# Mutations in a minibinder against an Ectobacillus sugar phosphate isomerase/epimerase family protein

The target was a sugar phosphate isomerase/epimerase family protein from Ectobacillus, possibly a single domain of it.

Target sequence: DLMNSEFAGDKSRPVESEAAFVKSMEELMPIFEREGIKLNLQSHPNDFIELNTEAIRMIRALDKDWIKLVYSVAHAFFYDDGIGDVAKHLEEAGDLLAHVLIADTLNHKAGFGLRYIVNPPNANVTIHQHLNPGEGEINFEALYRQLREMKFDGIVTNSVFAYPDRPEWSNELTLKSIREGLNLQSIKL

Starting binder sequence: GIRVLNEVRVSADFRDRRVRIQRSSSPGRDFSELVEKADKLLRRVLSSLRRSGRDFGPFRFTAVVS

Predicted complex (target, then binder):
């Protein structure tokens, strides 16, 4: 059993947010251990845990072999000013990498001059998109190459939800990308 | 070896303690079974947190199921 986690905290109050995270984890860790549930920490745009390096620091501080990193490609993309150096992100994670969430996105920072716009009320703009691979700006060739070079053997998940009216089509496209990029002969659900 | 999954977004926000379902994958036959697994997993943790009485900032958990 496994869960991914996101800790928004209150980014305007970083000292209080870190203390709340630590206190929360002190209570949660015995529960997860008793239930036999593993945990991955995830960075998320505009959260207190915003960068993969911040999540990695927390994982190392918690020092449990059942607490690892989930890398959301789409979440991390916002931080490199449109460069999106996915190979560097994966290398920084190293042995802590347990899970990769696959989705594409556009560089909203470059397009809007802002880095973390959640869809404003009544806006026709989608921010923090989860698009099919190839529809945004993420370099999936570099991503899959790095995963192969690392000999990654964890979980890769289709995290595309931009197409609720065509979920089978979107799923087939995304699985094809993953299968071809990772040289997998067959992928079964 | 590598496991490939579809994300079945069943999440709980600790502040409101509600389980939410958001589909991100095929509506195939096993979707309902995956949602049930995810809901059960999240509710195992949520029941323990209710007893704590703590008010955390938003801390979201998403079940990973196959």
């Amino acid at each position: 059993d496994l869960m991914n986690s996101e800790f928004a905290g209150d980014k305007s109050r970083p000292v209080e947010s870190e203390a709340a995270f630590v206190k929360s984890m002190e209570e949660l860790m015995p529960i997860f251990e008793r239930e036999g549930i593993k945990l991955n920490l995830q960075s998320h745009p505009n959260d207190f845990i915003e960068l993969n390096t911040e999540a990695i620091r927390m994982i190392r501080a918690l020092d449990k072999d059942w607490i690892k990193l989930v890398y959301s490609v789409a979440h991390a993309f916002f931080y490199d000013d449109g460069i999106g150096d996915v190979a560097k992100h994966l290398e920084e994670a190293g042995d802590l990498l347990a899970h990769v969430l696959i989705a594409d996105t556009l560089n909203h920072k470059a397009g809007f001059g802002l880095r973390y716009i959640v869809n404003p009320p009544n806006a026709n703009v989608t921010i923090h998109q989860h698009l099919n691979p190839g529809e945004g700006e993420i370099n999936f060739e570099a991503l899959y190459r790095q995963l192969r070079e690392m000999k990654f053997d964890g979980i890769v998940t289709n995290s595309v939800f931009a197409y609720p009216d065509r979920p089978e089509w979107s799923n087939e496209l995304t699985l094809k990308s993953i299968r071809e990029g990772l040289n997998l002969q067959s992928i079964k659900l | 070896g590598i496991r490939v999954l579809n994300e079945v977004r069943v999440s709980a926000d600790f502040r409101d303690r509600r389980v939410r379902i958001q589909r991100s994958s095929s509506p195939g036959r096993d979707f309902s079974e995956l949602v049930e697994k995810a809901d059960k997993l999240l509710r195992r943790v949520l029941s323990s947190l209710r007893r704590s009485g703590r008010d955390f900032g938003p801390f979201r958990f998403t079940a990973v199921v196959s």

All structures and changes in binding described here were computed rather than measured.

## Variant 1

After the binder mutations Arg3 to Leu and Arg54 to Leu, the modelled interface was plausibly less stable than that of the template (the best design so far, here the starting binder). Leu3 kept the backbone hydrogen bonds to target Gly154 and Val156 and added packing on Ile155. Leu54 reached target Lys23, whereas Arg54 had lacked a steady partner. However, hydrogen bonds from binder Ser52 to target Glu27 and binder Pro58 to target Ala8 disappeared, perhaps outweighing these gains.

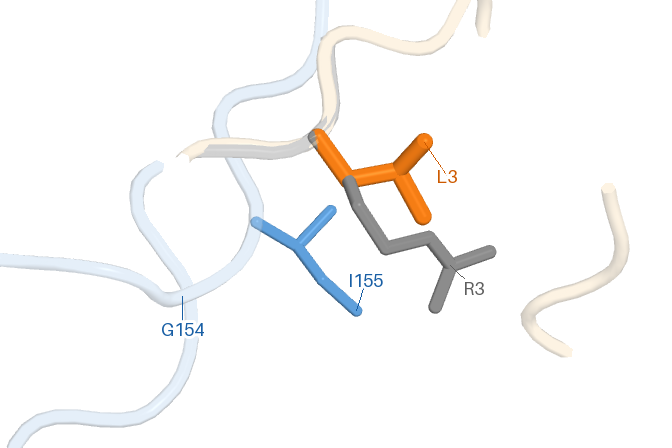
Binder Arg3 to Leu beside target Gly154 and Ile155, with the old side chain gray, the new one orange and target residues blue. The close-ups each come from a single predicted structure, whose polar contacts are dashed; a bond that most other predictions lack is treated as absent in the text.

## Variant 2

Applied to this binder, Leu5 to Met and Arg44 to Glu were predicted to be strongly detrimental to binding. No reliable complex was obtained. In the template, strand residue Leu5 packed on target Ile155 and Thr157, while helix residue Arg44 formed salt bridges with target Asp1 and Glu35. Reversing that charge could have replaced attraction with repulsion, although the two mutations were not tested separately.

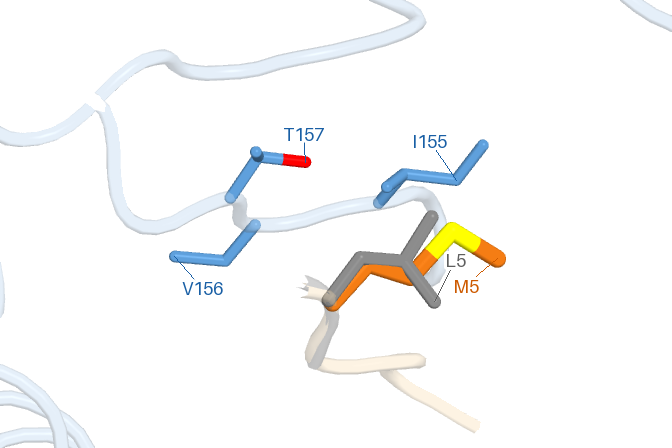
Binder Leu5 to Met beside target Ile155, Val156 and Thr157.

## Variant 3

Ile2 to Thr with Glu7 to Met likely gave a poorer binder than the template, according to the prediction. Loop residue Ile2 had packed on target Phe152, Asp153, Val156 and Leu182; the smaller, polar threonine contacted only Phe152. Met7 packed on target Leu101 and Thr157 but lacked the hydrogen bonds of Glu7 to Asn158 and Ser159. Binder residues 5 and 6 also lost their bonds to target Asn158, suggesting that the strand pairing had frayed.

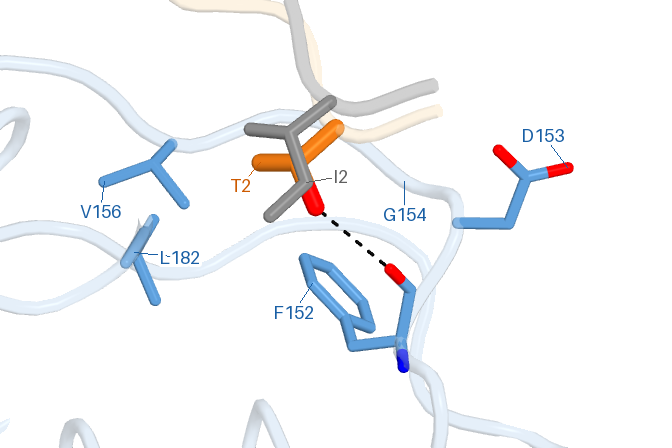
Binder Ile2 to Thr near target Phe152, Asp153, Val156 and Leu182.

## Variant 4

For Ser26 to Ile with Leu41 to Phe, the computed call was that binding went down. The variant could not be placed on the target with confidence. Binder Ser26 had rested against target Asn171 from a loop, and Leu41 against target Asp1, Met3 and Ile37 from the helix. Both replacements added bulk, so crowding at either site was a possible cause.

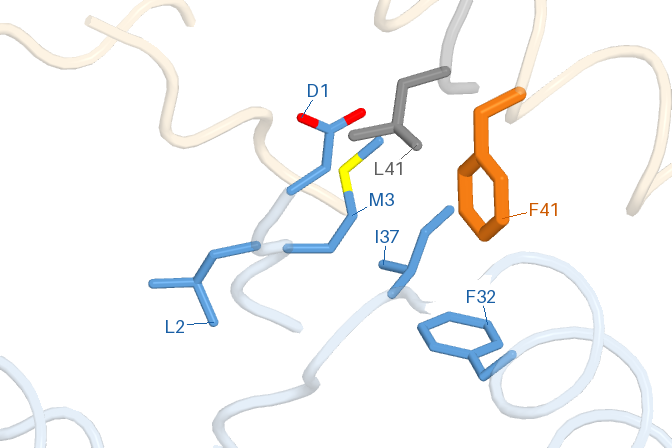
Binder Leu41 to Phe near target Asp1, Met3, Phe32 and Ile37.

## Variant 5

For the variant carrying Ile2 to His and Gln22 to Leu, the predicted strength of binding shrank sharply. Its binding geometry was uncertain. Binder Gln22, in the third strand, had made no lasting target contact, whereas Ile2 had occupied the largely nonpolar patch around target Phe152 and Leu182. A polar imidazole may have suited that patch poorly, though an effect of Leu22 could not be excluded.

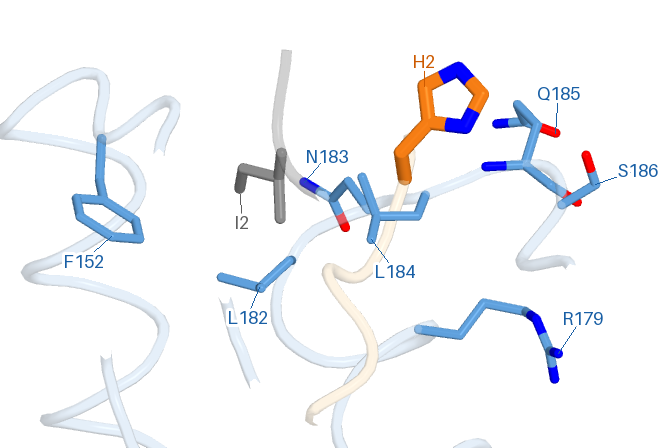
Binder Ile2 to His, with the variant overlaid on the earlier design's pose, near target Phe152, Leu182 and Leu184.

## Variant 6

Asp16 to Arg with Leu41 to Ile was annotated as affinity-reducing in the prediction. No dependable pose emerged. Binder Asp16 lay in a loop with no steady target partner. Isoleucine branches closer to the backbone than leucine and is less favorable in helices, so it may have reproduced the packing of Leu41 on target Met3 and Ile37 poorly.

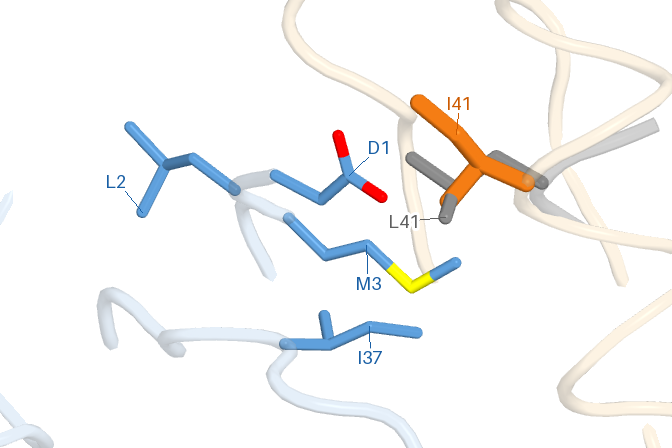
Binder Leu41 to Ile near target Asp1, Leu2, Met3 and Ile37.

## Variant 7

After Arg3 to Tyr and Phe59 to Leu, the modelled interface was plausibly far less stable. The placement of the binder was unresolved. Arg3 had bonded to the target through its backbone, which tyrosine could in principle also do. Phe59, in the fourth strand, had lain between target strand residues Ser5 to Phe7 and helix residues Phe21, Ser24, Met25 and Leu28. Leucine may have underfilled this pocket.

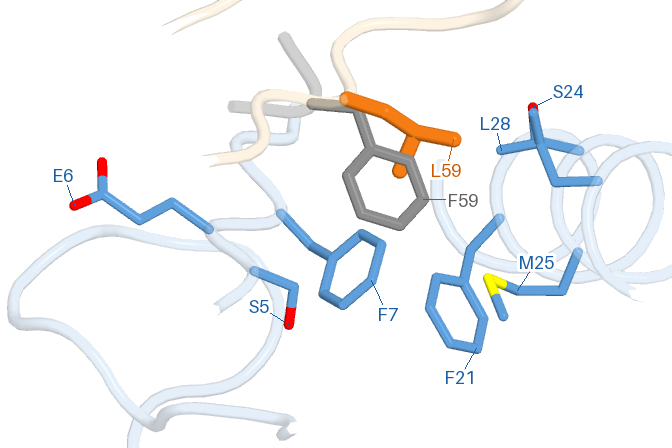
Binder Phe59 to Leu among target Phe7, Phe21, Met25 and Leu28.

## Variant 8

In combination, Leu49 to Ile and Phe56 to Pro were predicted to be beneficial for binding. Helix residue Ile49 preserved the packing on target Leu28 and Ile31. Phe56 had leaned on target Ser24 and Glu27, whereas Pro56 made a backbone hydrogen bond to Ser24 and packed on Leu28. Binder Arg54 and Pro58 gained packing on target Glu27 and Phe7, respectively, while a few contacts, including that of binder Phe14 with target Leu28, lapsed. Proline may have stiffened the loop in a useful shape. Both mutations entered the template.

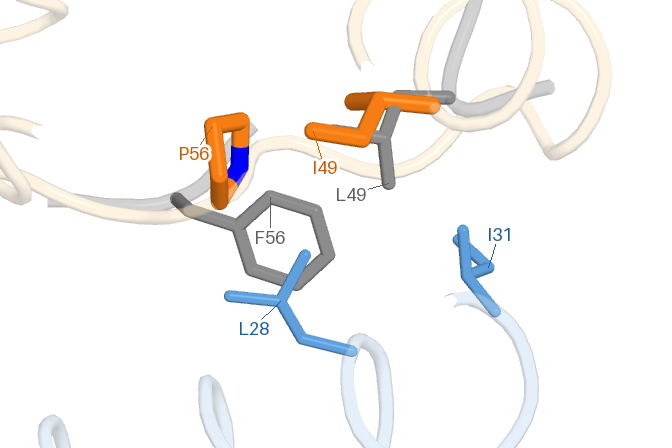
Binder Phe56 to Pro and Leu49 to Ile near target Leu28 and Ile31, with the old binder overlaid on the new pose.

## Variant 9

Ile2 to Lys with Phe59 to Tyr likely made a much poorer binder than the new template, as modelled. No trustworthy arrangement of the chains was found. Lysine brought a charge to the position that had faced target Phe152, Val156, Leu182 and Leu184, and tyrosine added a hydroxyl to the ring that had lain against target Phe7, Phe21 and Met25. Either polar group could have been costly to bury.

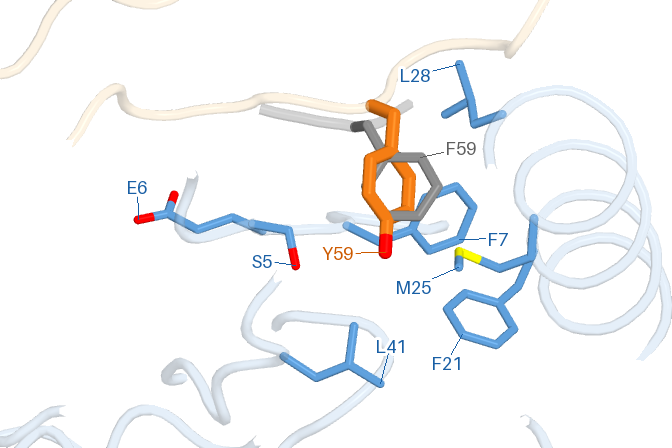
Binder Phe59 to Tyr among target Phe7, Phe21, Met25, Leu28 and Leu41.

## Variant 10

The computed call for Ser48 to Trp with Ala63 to Met was that binding fell steeply. The variant had no well-defined bound position. In the template, helix residue Ser48 hydrogen-bonded to target Glu35, and strand residue Ala63 only grazed target Leu2 and Met3. Large side chains at these positions may have held the two surfaces apart.

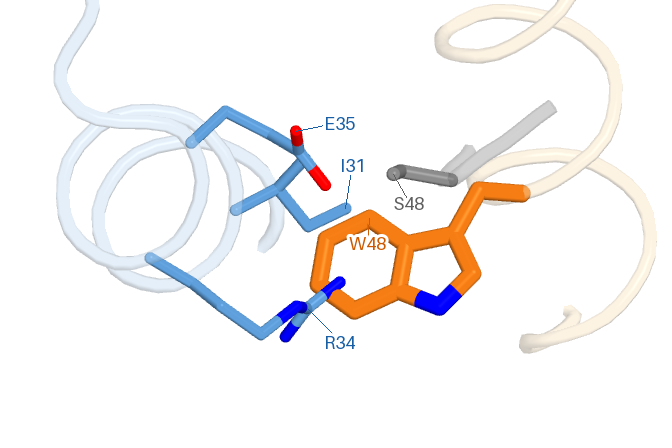
Binder Ser48 to Trp, with the variant overlaid on the earlier design's pose, near target Ile31, Arg34 and Glu35.

## Variant 11

With Leu41 to Phe and Pro56 to Ser, the expected strength of binding diminished greatly. Phe41 reached the same target residues as leucine, but Ser56 lost the hydrogen bond to target Ser24 and the packing on Leu28. Binder Leu42 left target Met3, and Arg44 lost some contact with target Glu35. A looser loop and a shifted helix may both have contributed, despite a new salt bridge from binder Arg9 to target Glu6.

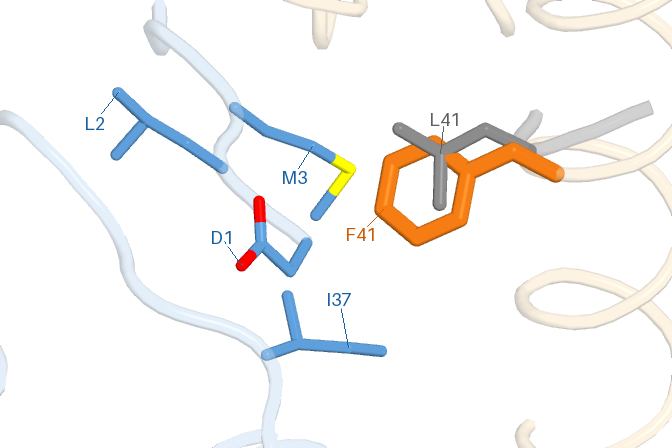
Binder Leu41 to Phe beside target Asp1, Leu2, Met3 and Ile37.

## Variant 12

Asn6 to Ser with Arg54 to Met received a predicted annotation of affinity-enhancing. In the first strand, position 6 switched its hydrogen bond from target Asn158 to Asn171. Loop residue 54 traded a salt bridge with target Glu27 for broader packing on Ser24, Glu27 and Leu28. Methionine may have fitted this helical face particularly well, since the variant with Leu54 had reached only target Lys23, albeit in another background. Both mutations were carried forward.

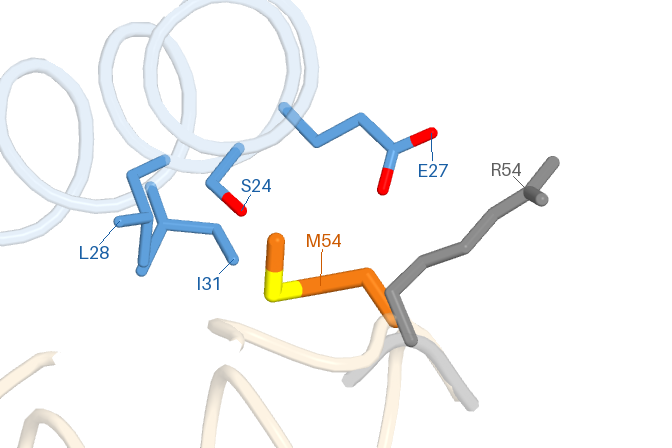
Binder Arg54 to Met near target Ser24, Glu27, Leu28 and Ile31.

## Variant 13

Following Ser25 to Arg and Ile49 to Leu, the computed interface was plausibly much less stable. In this template, strand residue Ser25 had hydrogen-bonded to target Val160 and Ser170 and packed on Asn171. Arginine kept none of these contacts, perhaps because it was too long for the site. Leu49 packed on target Ile31 instead of Leu28, and binder Met54 lost contact with target Ser24.

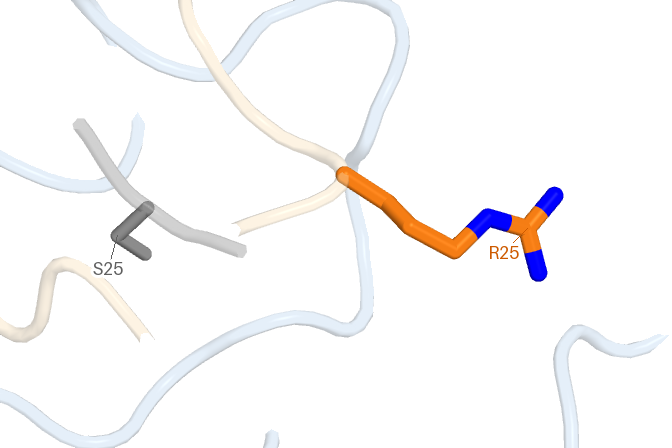
Binder Ser25 to Arg, with the old binder overlaid on the new pose and no target residue close enough to be drawn.

## Variant 14

Introduced together, Asp13 to Glu and Ala63 to Pro were predicted to benefit binding. Position 13, in the second strand, had no steady target partner before or after, and Pro63 brushed target Leu2 and Met3 just as alanine had. The only gain was packing of binder Pro58 on target Ala8, so the contacts explained little. Proline might have stiffened the end of the fourth strand. This variant became the template.

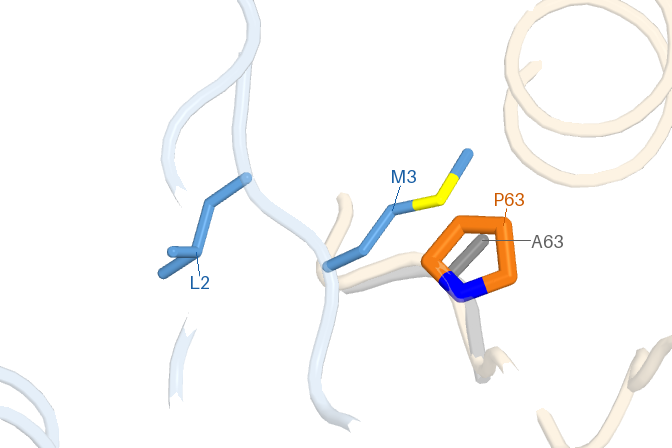
Binder Ala63 to Pro beside target Leu2 and Met3.

## Variant 15

Ile2 to Lys with Arg51 to Val likely yielded a poorer binder than the template, by prediction. Lys2 retained none of the packing of isoleucine around target Phe152 and Leu182. In the helix, Val51 could not replace the salt bridge from Arg51 to target Glu35, and binder Ser48 also stopped packing on that glutamate. Either the nonpolar or the electrostatic loss could have accounted for the result.

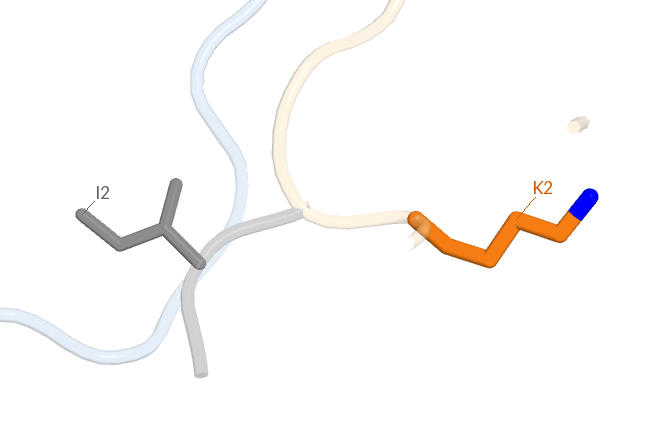
Binder Ile2 to Lys, with the old binder overlaid on the new pose and no target residue near enough to be shown.

## Variant 16

For Ile49 to Met with Pro56 to Glu, the modelled call was that binding dropped substantially. Met49 still packed on target Leu28, but Glu56 lost the contacts of proline with target Ser24 and Leu28. Binder Arg44, Val45 and Arg51 also parted from target Ile37, Phe32 and Glu35, respectively. As with Ser56, a more flexible, polar residue may have unsettled the loop and adjoining helix.

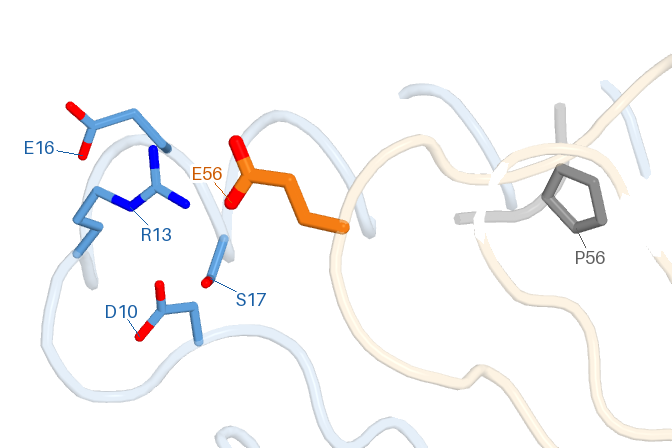
Binder Pro56 to Glu, with the old binder overlaid on the new pose, near target Asp10, Arg13, Glu16 and Ser17.

## Variant 17

With Val45 to Phe and Ile49 to Leu, the predicted strength of binding persisted at about the template's level. Helix residue Phe45 packed on target Met3, Phe32 and Ile37, as valine had, and Leu49 again exchanged target Leu28 for Ile31. New hydrogen bonds from binder Ser48 and Ser52 to target Arg34 may have been offset by lost packing at binder Leu42, Arg44 and Pro58. The tolerance of Leu49 here suggested that Arg25 had been the larger liability in variant 13. The template was kept.

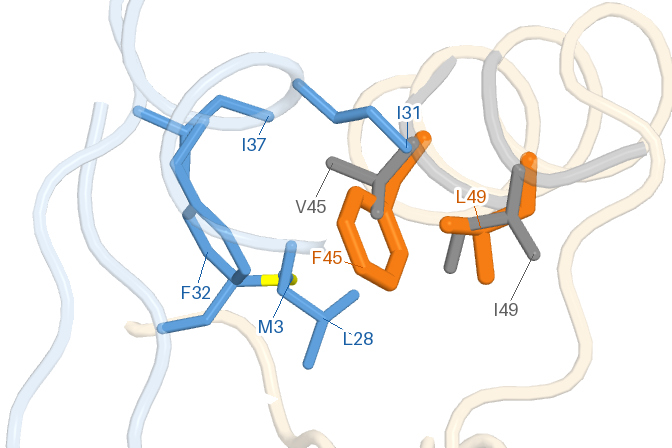
Binder Val45 to Phe and Ile49 to Leu near target Met3, Leu28, Ile31, Phe32 and Ile37.

## Final design and preferences of the target

The best design was variant 14, which combined Asn6 to Ser, Asp13 to Glu, Leu49 to Ile, Arg54 to Met, Phe56 to Pro and Ala63 to Pro. Its interface was modelled with confidence, and its predicted binding was far better than that of the starting binder.

Final binder sequence: GIRVLSEVRVSAEFRDRRVRIQRSSSPGRDFSELVEKADKLLRRVLSSIRRSGMDPGPFRFTPVVS

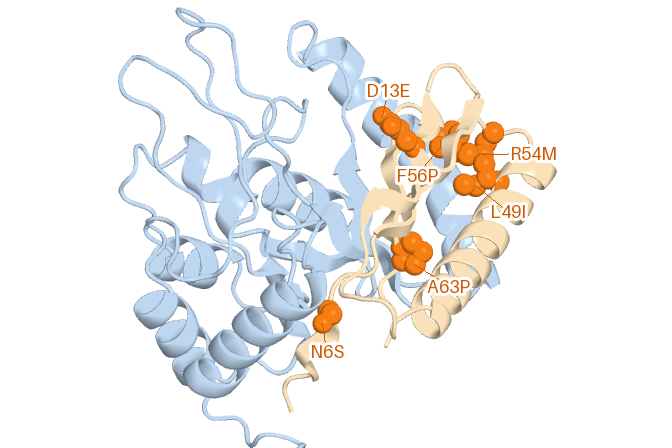
The final complex, with the target pale blue, the binder pale orange and side chains that differ from the start shown as orange spheres.

Because mutations came in pairs, preferences at single positions remained inferences. The predictions favored a binder that paired its backbone with two target segments: binder residues 3, 5 and 7 with target Gly154 to Asn158, and binder residues 58, 60, 62 and 64 with target Leu2 to Ala8.

They also favored well-fitted nonpolar side chains: binder Ile2 against target Phe152 and Leu182, Leu5 against Ile155, Leu41 and Val45 against Met3 and Ile37, and Phe59 and Phe61 between the target's strand and helix. Around target Ser24 and Leu28, binder Ile49, Met54 and Pro56 were preferred. Target Asp1 and Glu35 were best met by positive charge from binder Arg44 and Arg51, with a small hydrogen-bonding serine at 48.

The predictions argued against polar or charged residues at binder positions 2 and 56, an acid at 44, loss of the arginine at 51, bulky residues at 25 and 48, and the tested replacements for Leu41 and Phe59.